Single-residue swaps in a minibinder against a putative nuclease

The target was a putative flap endonuclease-1-like 5' DNA nuclease from Actinomycetes, or possibly one domain of it.

Target sequence: MALPVLTPEQRQAALVKATEARQARAALLARLKAGELTLAQLFDRDDETAKKIKVSQALRALSGIGPTKAAALMERAGVDEKRRVGGLGAQQRRKLVEAITR

Starting binder sequence: SPEEEAKKIIKFARDALKEENEDDIKTAVMLIQSFLIANPGKKELADLARQLTDLLKRGESFLAQ

The two are predicted to dock like this:
Amino acid sequence: MALPVLTPEQRQAALVKATEARQARAALLARLKAGELTLAQLFDRDDETAKKIKVSQALRALSGIGPTKAAALMERAGVDEKRRVGGLGAQQRRKLVEAITR
Amino acid sequence: SPEEEAKKIIKFARDALKEENEDDIKTAVMLIQSFLIANPGKKELADLARQLTDLLKRGESFLAQ
Repeated sequence: MALPVLTPEQRQAALVKATEARQARAALLARLKAGELTLAQLFDRDDETAKKIKVSQALRALSGIGPTKAAALMERAGVDEKRRVGGLGAQQRRKLVEAITR
Repeated sequence: SPEEEAKKIIKFARDALKEENEDDIKTAVMLIQSFLIANPGKKELADLARQLTDLLKRGESFLAQ
């Protein structure tokens, strides 16, 4: 397969789009970290920004949850390490929310 | 300018690798490859091209796993 031949303008457009998507996801994660958005609220969103957030990254944004704890929570809920919010089933959502909210 | 473009691609690629985001790493690899093909052997870009080449290798390694 040949490498894509992009103009400088096409590369800039792709970079802007990808950067904006990353920034939108980071803003949601910052709200989660600040307590302005709960994990349940994140899981209930229907927008592409929320759906594309990695579950591990969302968990690690919560206070007191580091990489080891996030991995343990995901294993118990049957969620693989690469799973995104949009790919969670109803039972998996429930298990994760219950584990962090009591 | 090519210098400013290279700097922006470097920042994006570093962020993508830090977060281990497969889709963003794929995008970074594509952008680096296209940039280096379009800007071969320019002395004024030597340091930036070296950084881009390092990031390209790291991105390709991540995607091969």

All structures and binding outcomes described here were predicted, with no experimental affinity data behind them.

The first step changed binder Gln33 to Ile, at a position in the second helix that had no lasting contact with the target. In the presence of this swap, predicted binding appeared unaffected. Isoleucine found no steady partner either, so its hydrophobic surface probably had nothing to cover. The starting design remained the parent, the best design so far and the basis for the next swap.

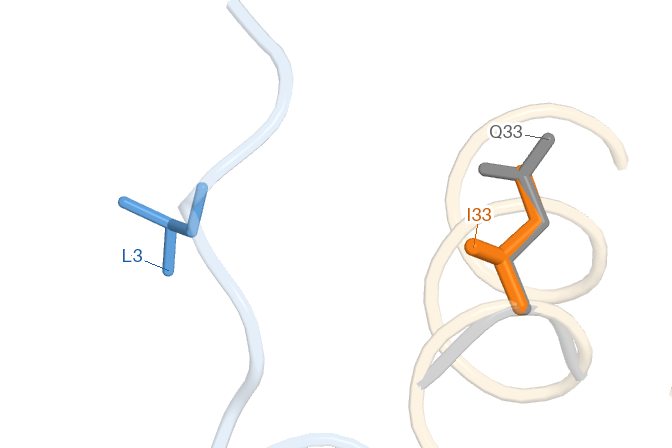
Binder Gln33 to Ile near target Leu3, with the old side chain in gray, the new one in orange and target residues in blue. Throughout, dashed lines are the polar contacts of just the one model drawn; only those that persist from model to model count as bonds in the text.

Step 2 changed Glu5 to Asn in the binder's first helix, where the glutamate lay against target Arg11 and formed a salt bridge with it. The variant was expected to bind more weakly than the parent. Asparagine made only a hydrogen bond to Arg11, and elsewhere binder Glu20 came close to the like-charged target Glu81. That repulsion, or a poor fit of short, polar asparagine in this helix, may have mattered more than the lost salt bridge. The swap was dropped.

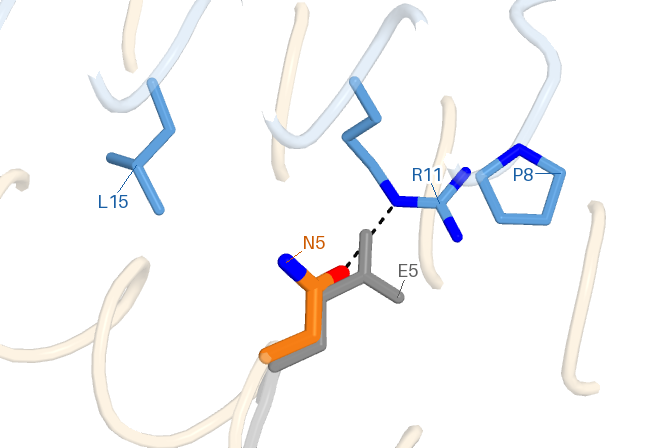
Binder Glu5 to Asn, with target Pro8, Arg11 and Leu15.

Step 3 changed Glu22 to Tyr, replacing a residue at the start of the binder's second helix that paired with target Lys82. With tyrosine, the modelled binder gripped the target about as well as before. The salt bridge disappeared and no stable contact replaced it, suggesting that this charge pair contributed little. The parent was retained.

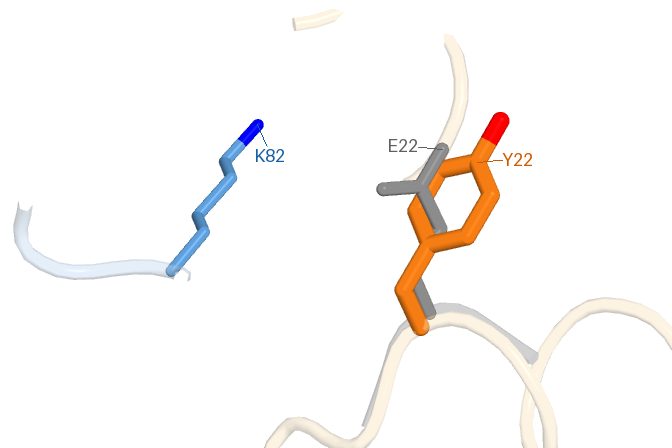
Binder Glu22 to Tyr, with target Lys82.

Step 4 changed Asp24 to Asn in the same helix. The aspartate rested against target Arg22 and formed salt bridges with both Arg22 and Arg25. Binding dropped, according to the model. Asparagine only grazed target Ala18, Arg22 and Arg25, while binder Phe12 lost contact with Arg22 and binder Glu19 lost its hydrogen bond to target Gln57. Since asparagine is nearly the same size as aspartate, the negative charge was probably what held this patch together. Asp24 was kept.

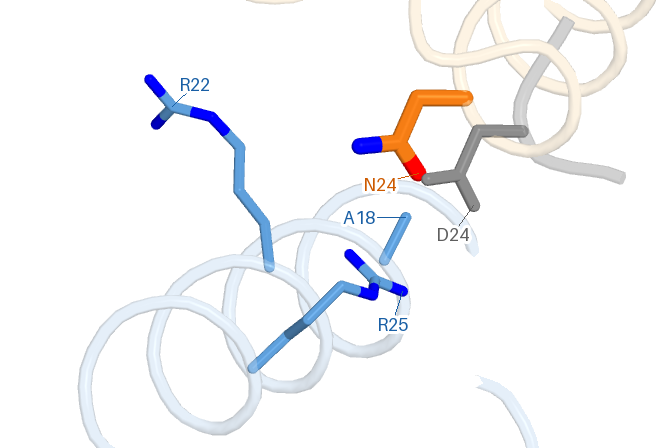
Binder Asp24 to Asn, with target Ala18, Arg22 and Arg25.

Step 5 changed Ile37 to Ala, late in the binder's second helix, where the isoleucine had no consistent target partner. The variant's predicted grip was no tighter or looser than before. Alanine made slight contact with target Val5, and the bulkier side chain seemed dispensable. The parent stayed the same.

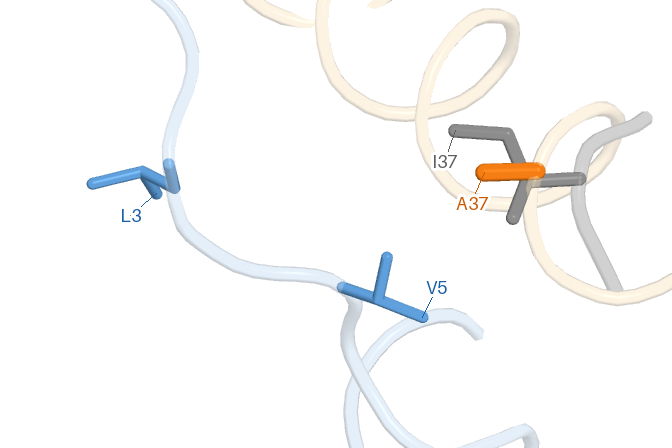
Binder Ile37 to Ala, with target Leu3 and Val5.

Step 6 changed Ser34 to Gln, also in the second helix. The serine sat against target Arg11 and hydrogen-bonded to it. With glutamine present, computed binding appeared essentially unchanged. The longer side chain hydrogen-bonded to the backbone of target Pro4 and Leu6 and lay along Val5, Leu6 and Arg11. However, the hydrogen bond to Arg11 was gone, as were the contacts of binder Phe35 with Arg11 and binder Glu19 with target Gln57. Gains and losses may have cancelled, and the swap was not adopted.

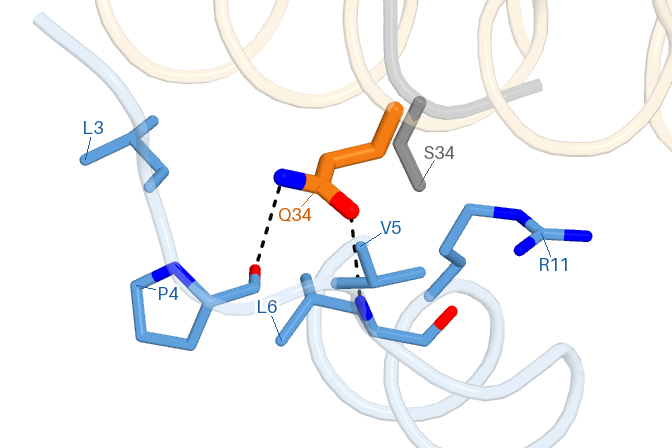
Binder Ser34 to Gln, with target Leu3, Pro4, Val5, Leu6 and Arg11.

Step 7 changed Asn21 to Asp in the loop between the binder's first two helices, where the asparagine lightly brushed target Arg22 and Arg25. The variant was expected to bind more tightly than the parent. Aspartate formed salt bridges with target Arg25 and Arg84. The likely explanation was that a negative charge, added with little change in shape, complemented the surrounding arginines. This variant became the parent.

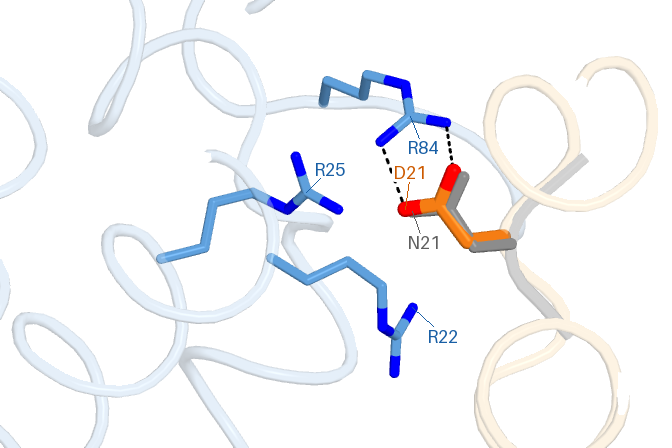
Binder Asn21 to Asp, with target Arg22, Arg25 and Arg84.

Step 8 changed Asp54 to Arg in the binder's third helix, at a position out of contact with the target. With this charge reversal, the binder was predicted to hold the target about equally well. Arginine made no contact either, and the site was presumably too remote for its charge to matter. The swap was not carried forward.

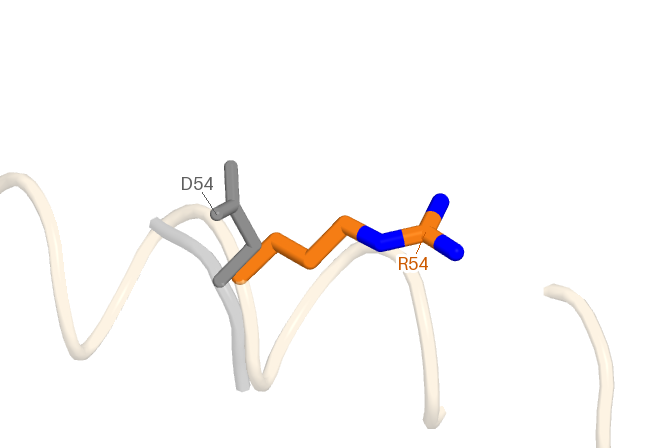
Binder Asp54 to Arg, with no target residue close enough to be drawn.

Step 9 changed Phe35 to Leu in the binder's second helix. In the current parent, the ring made only marginal contact with target Arg11. Modelled binding fell sharply. Leucine settled against Arg11, binder Ile9 reached target Arg11 and Leu15, and binder Asp23 paired with target Lys52. Meanwhile, binder Asp15 lost a backbone-mediated hydrogen bond to target Arg22, and binder Asp24 and Ser34 no longer nestled against Arg22 and Arg11, respectively. The local contacts did not explain so large a loss, but the scattered changes suggested that the ring helped to position the binder's helices. Phe35 was kept.

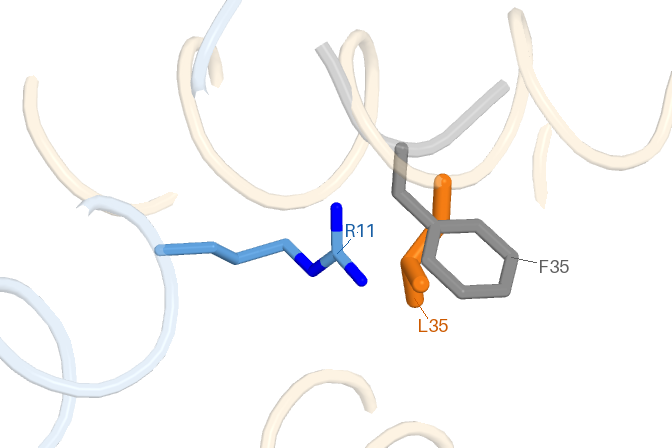
Binder Phe35 to Leu, with target Arg11.

Step 10 changed Glu19 to Asp at the end of the binder's first helix. In this parent, the residue had a backbone-mediated hydrogen bond to target Lys54 and a hydrogen bond to target Gln57. The variant's computed grip was tighter than before. Aspartate preserved the Lys54 bond, gave up Gln57 and formed a salt bridge with target Arg22. Glutamate had made that bridge in the starting design but not in the parent, so the shorter side chain may have held the charge in place more reliably. This variant, carrying Asp19 and Asp21, became the parent.

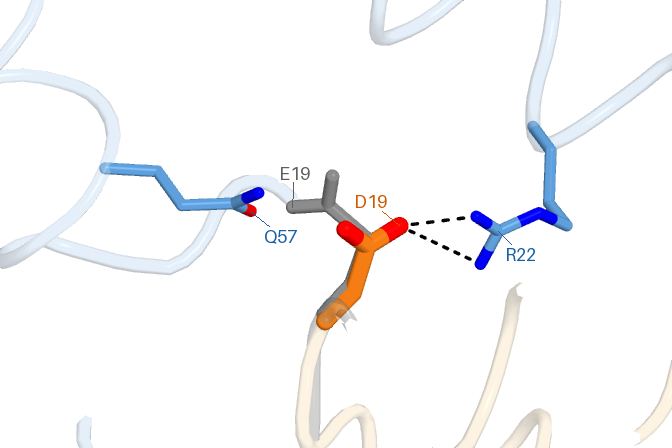
Binder Glu19 to Asp, with target Arg22 and Gln57.

Step 11 changed Asp19 to Asn, at the position now linked to target Arg22 and Lys54. In the presence of the neutral amide, predicted binding appeared greatly diminished. Asparagine lost both links and only skimmed Arg22, and binder Asp24 also lay less closely against that arginine. Binder Asp15 gained a salt bridge to Arg22 and binder Phe12 a backbone-mediated hydrogen bond to it, evidently without compensating. Together with the previous step, this suggested that the position needed a negative charge, preferably on a short side chain. Asp19 was kept.

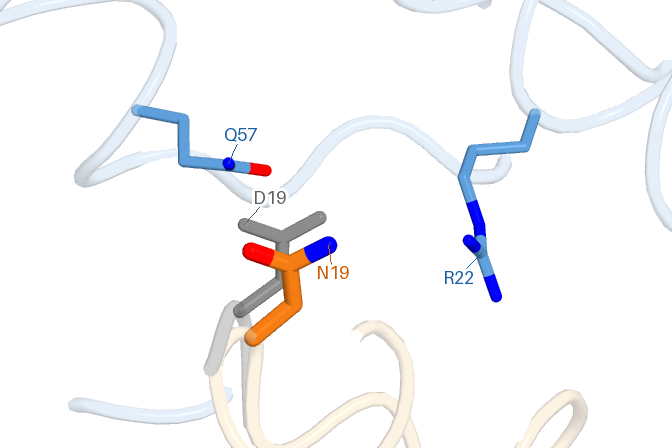
Binder Asp19 to Asn, with target Arg22 and Gln57.

Step 12 changed Asp15 to Glu in the binder's first helix, where the aspartate sat at the fringe of target Arg22. The variant was expected to bind about as tightly as the parent. Glutamate's contact with Arg22 was equally faint, perhaps because binder Asp19 and Asp24 already engaged that arginine. The parent was unchanged.

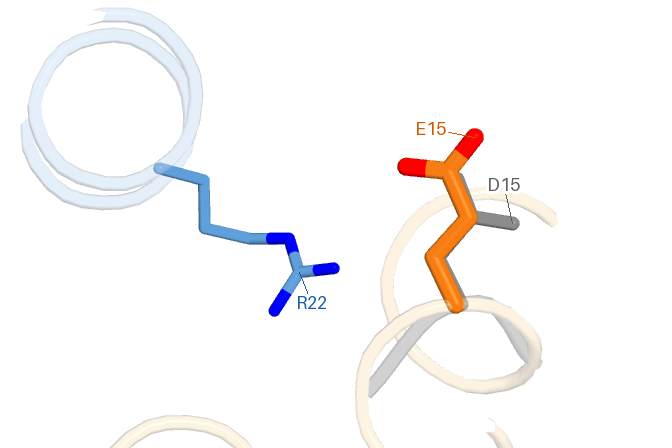
Binder Asp15 to Glu, with target Arg22.

Step 13 changed Glu5 to Val, returning to the binder residue that lay against target Arg11 and formed a salt bridge with it. With valine, the modelled binder gripped the target about the same. Valine lightly touched target Gln12 and Leu15, binder Ile9 gained contact with Leu15, and binder Ser34 drew away from Arg11. The salt bridge therefore seemed replaceable, possibly by nonpolar contact that asparagine had not supplied in the earlier parent. The swap was not adopted.

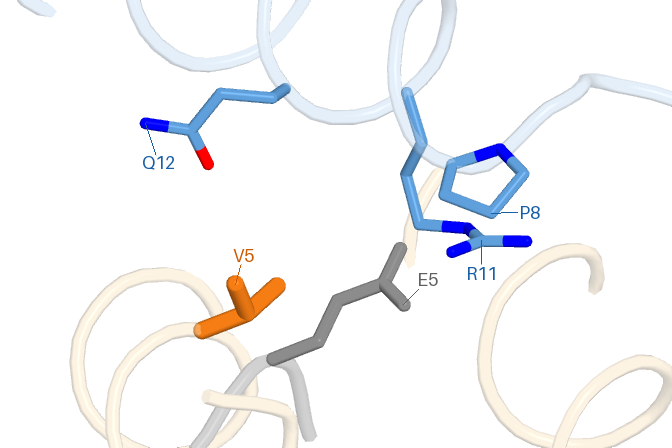
Binder Glu5 to Val, with target Pro8, Arg11 and Gln12.

Step 14 changed Glu22 to Pro. By this stage the binder's glutamate made only glancing contact with target Lys82 and Arg84. Binding declined in the prediction. Proline kept a slight contact with Arg84, and the contacts alone did not account for the result. Because tyrosine had been tolerated here, lost charge was a less likely cause than proline's rigid backbone, which may have disturbed the neighboring Asp21 and Asp24. The swap was dropped.

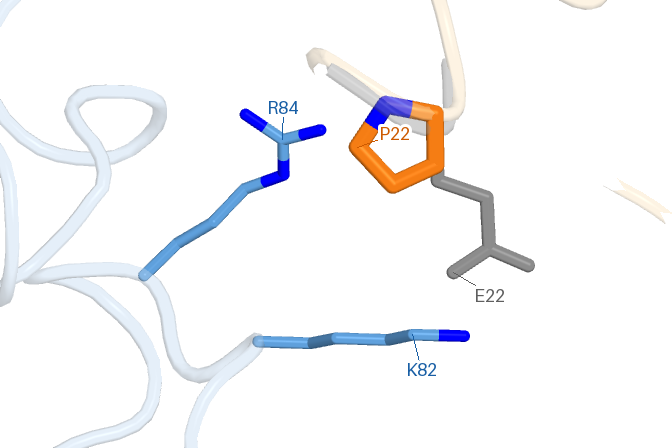
Binder Glu22 to Pro, with target Lys82 and Arg84.

Step 15 changed Ala38 to Glu at the far end of the binder's second helix, where the alanine just reached target Arg11. The variant's predicted grip was neither tighter nor looser. Glutamate leaned on target Pro8 and formed a salt bridge with Arg11. That arginine was already paired with binder Glu5, and another bridge may have barely repaid the cost of ordering and desolvating a flexible side chain. The parent was retained.

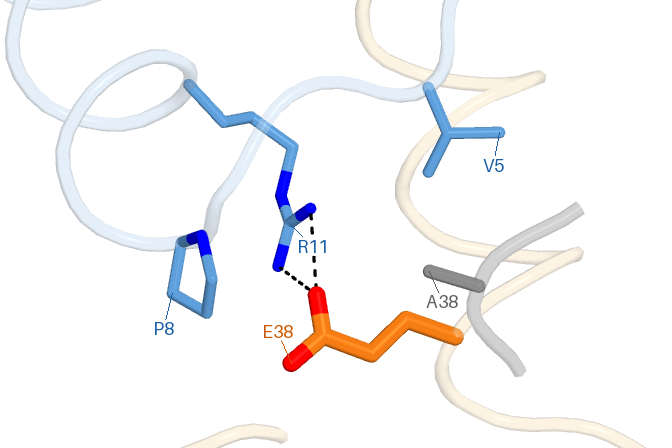
Binder Ala38 to Glu, with target Val5, Pro8 and Arg11.

Step 16 changed Gln33 to Arg, at a binder position that now brushed target Leu3. With arginine present, computed binding appeared unaffected. The contact with Leu3 remained slight, and the tolerance of both isoleucine and arginine suggested a largely exposed site. The swap was not carried forward.

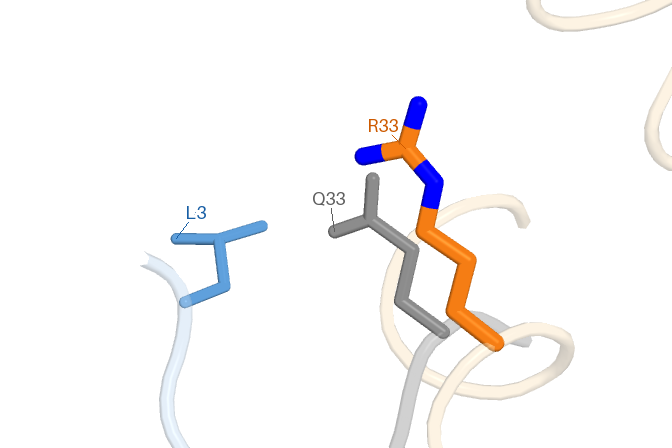
Binder Gln33 to Arg, with target Leu3.

Step 17 changed Phe12 to Lys in the middle of the binder's first helix, where the ring covered target Leu15, Ala18 and Arg22. The variant was expected to bind far more weakly than the parent. Lysine still lay against Leu15 and Ala18 but not Arg22, and binder Asp24 lost both its salt bridge and its close fit with that arginine. New contacts from binder Asp15 to Arg22 and binder Ile9 to Leu15 did not make up the difference. A flexible, positive side chain probably covered the nonpolar patch less well and repelled Arg22, unsettling its pairing with Asp24. Phe12 was kept.

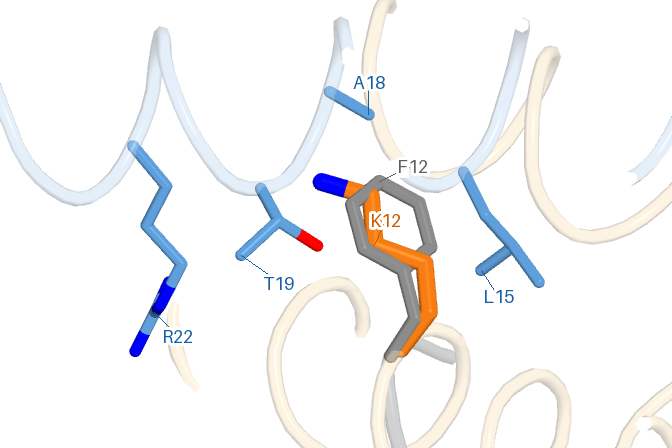
Binder Phe12 to Lys, with target Leu15, Ala18, Thr19 and Arg22.

The best design overall was the one from step 10, combining Asn21 to Asp with Glu19 to Asp. It was predicted to bind far better than the starting design, and its interface was modelled with confidence.

Final binder sequence: SPEEEAKKIIKFARDALKDEDEDDIKTAVMLIQSFLIANPGKKELADLARQLTDLLKRGESFLAQ

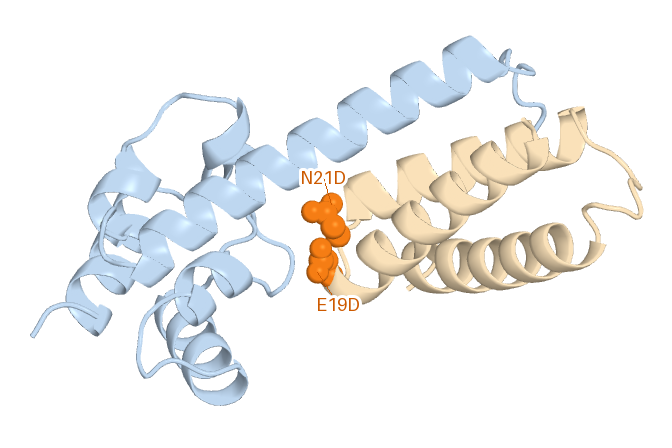
The final complex, with the target in pale blue, the binder in pale orange and the side chains that differ from the start as orange spheres.

Taken together, the predictions favored short acidic side chains at binder positions 19, 21 and 24, facing target Arg22, Arg25 and Arg84; aspartate outperformed asparagine at each. They also favored phenylalanine at binder position 12, over target Leu15, Ala18 and Arg22, and at position 35, beside target Arg11, although only one alternative was tried at each. Binder Asp23 paired with target Arg84, binder Glu20 made a backbone-mediated hydrogen bond with target Lys54, and binder Met30 and Leu31 supplied nonpolar contact with target Leu6, Arg11 and Leu15, but these positions were not varied.

The swaps tried at binder positions 15, 33, 34, 37, 38 and 54 made little predicted difference, even when they added hydrogen bonds or a salt bridge. The predictions argued against neutralizing the key aspartates, placing lysine at binder position 12 or leucine at 35, and introducing asparagine at 5 or proline at 22. Above all, they favored keeping both aromatic rings and presenting well-placed negative charge to the target's arginine cluster.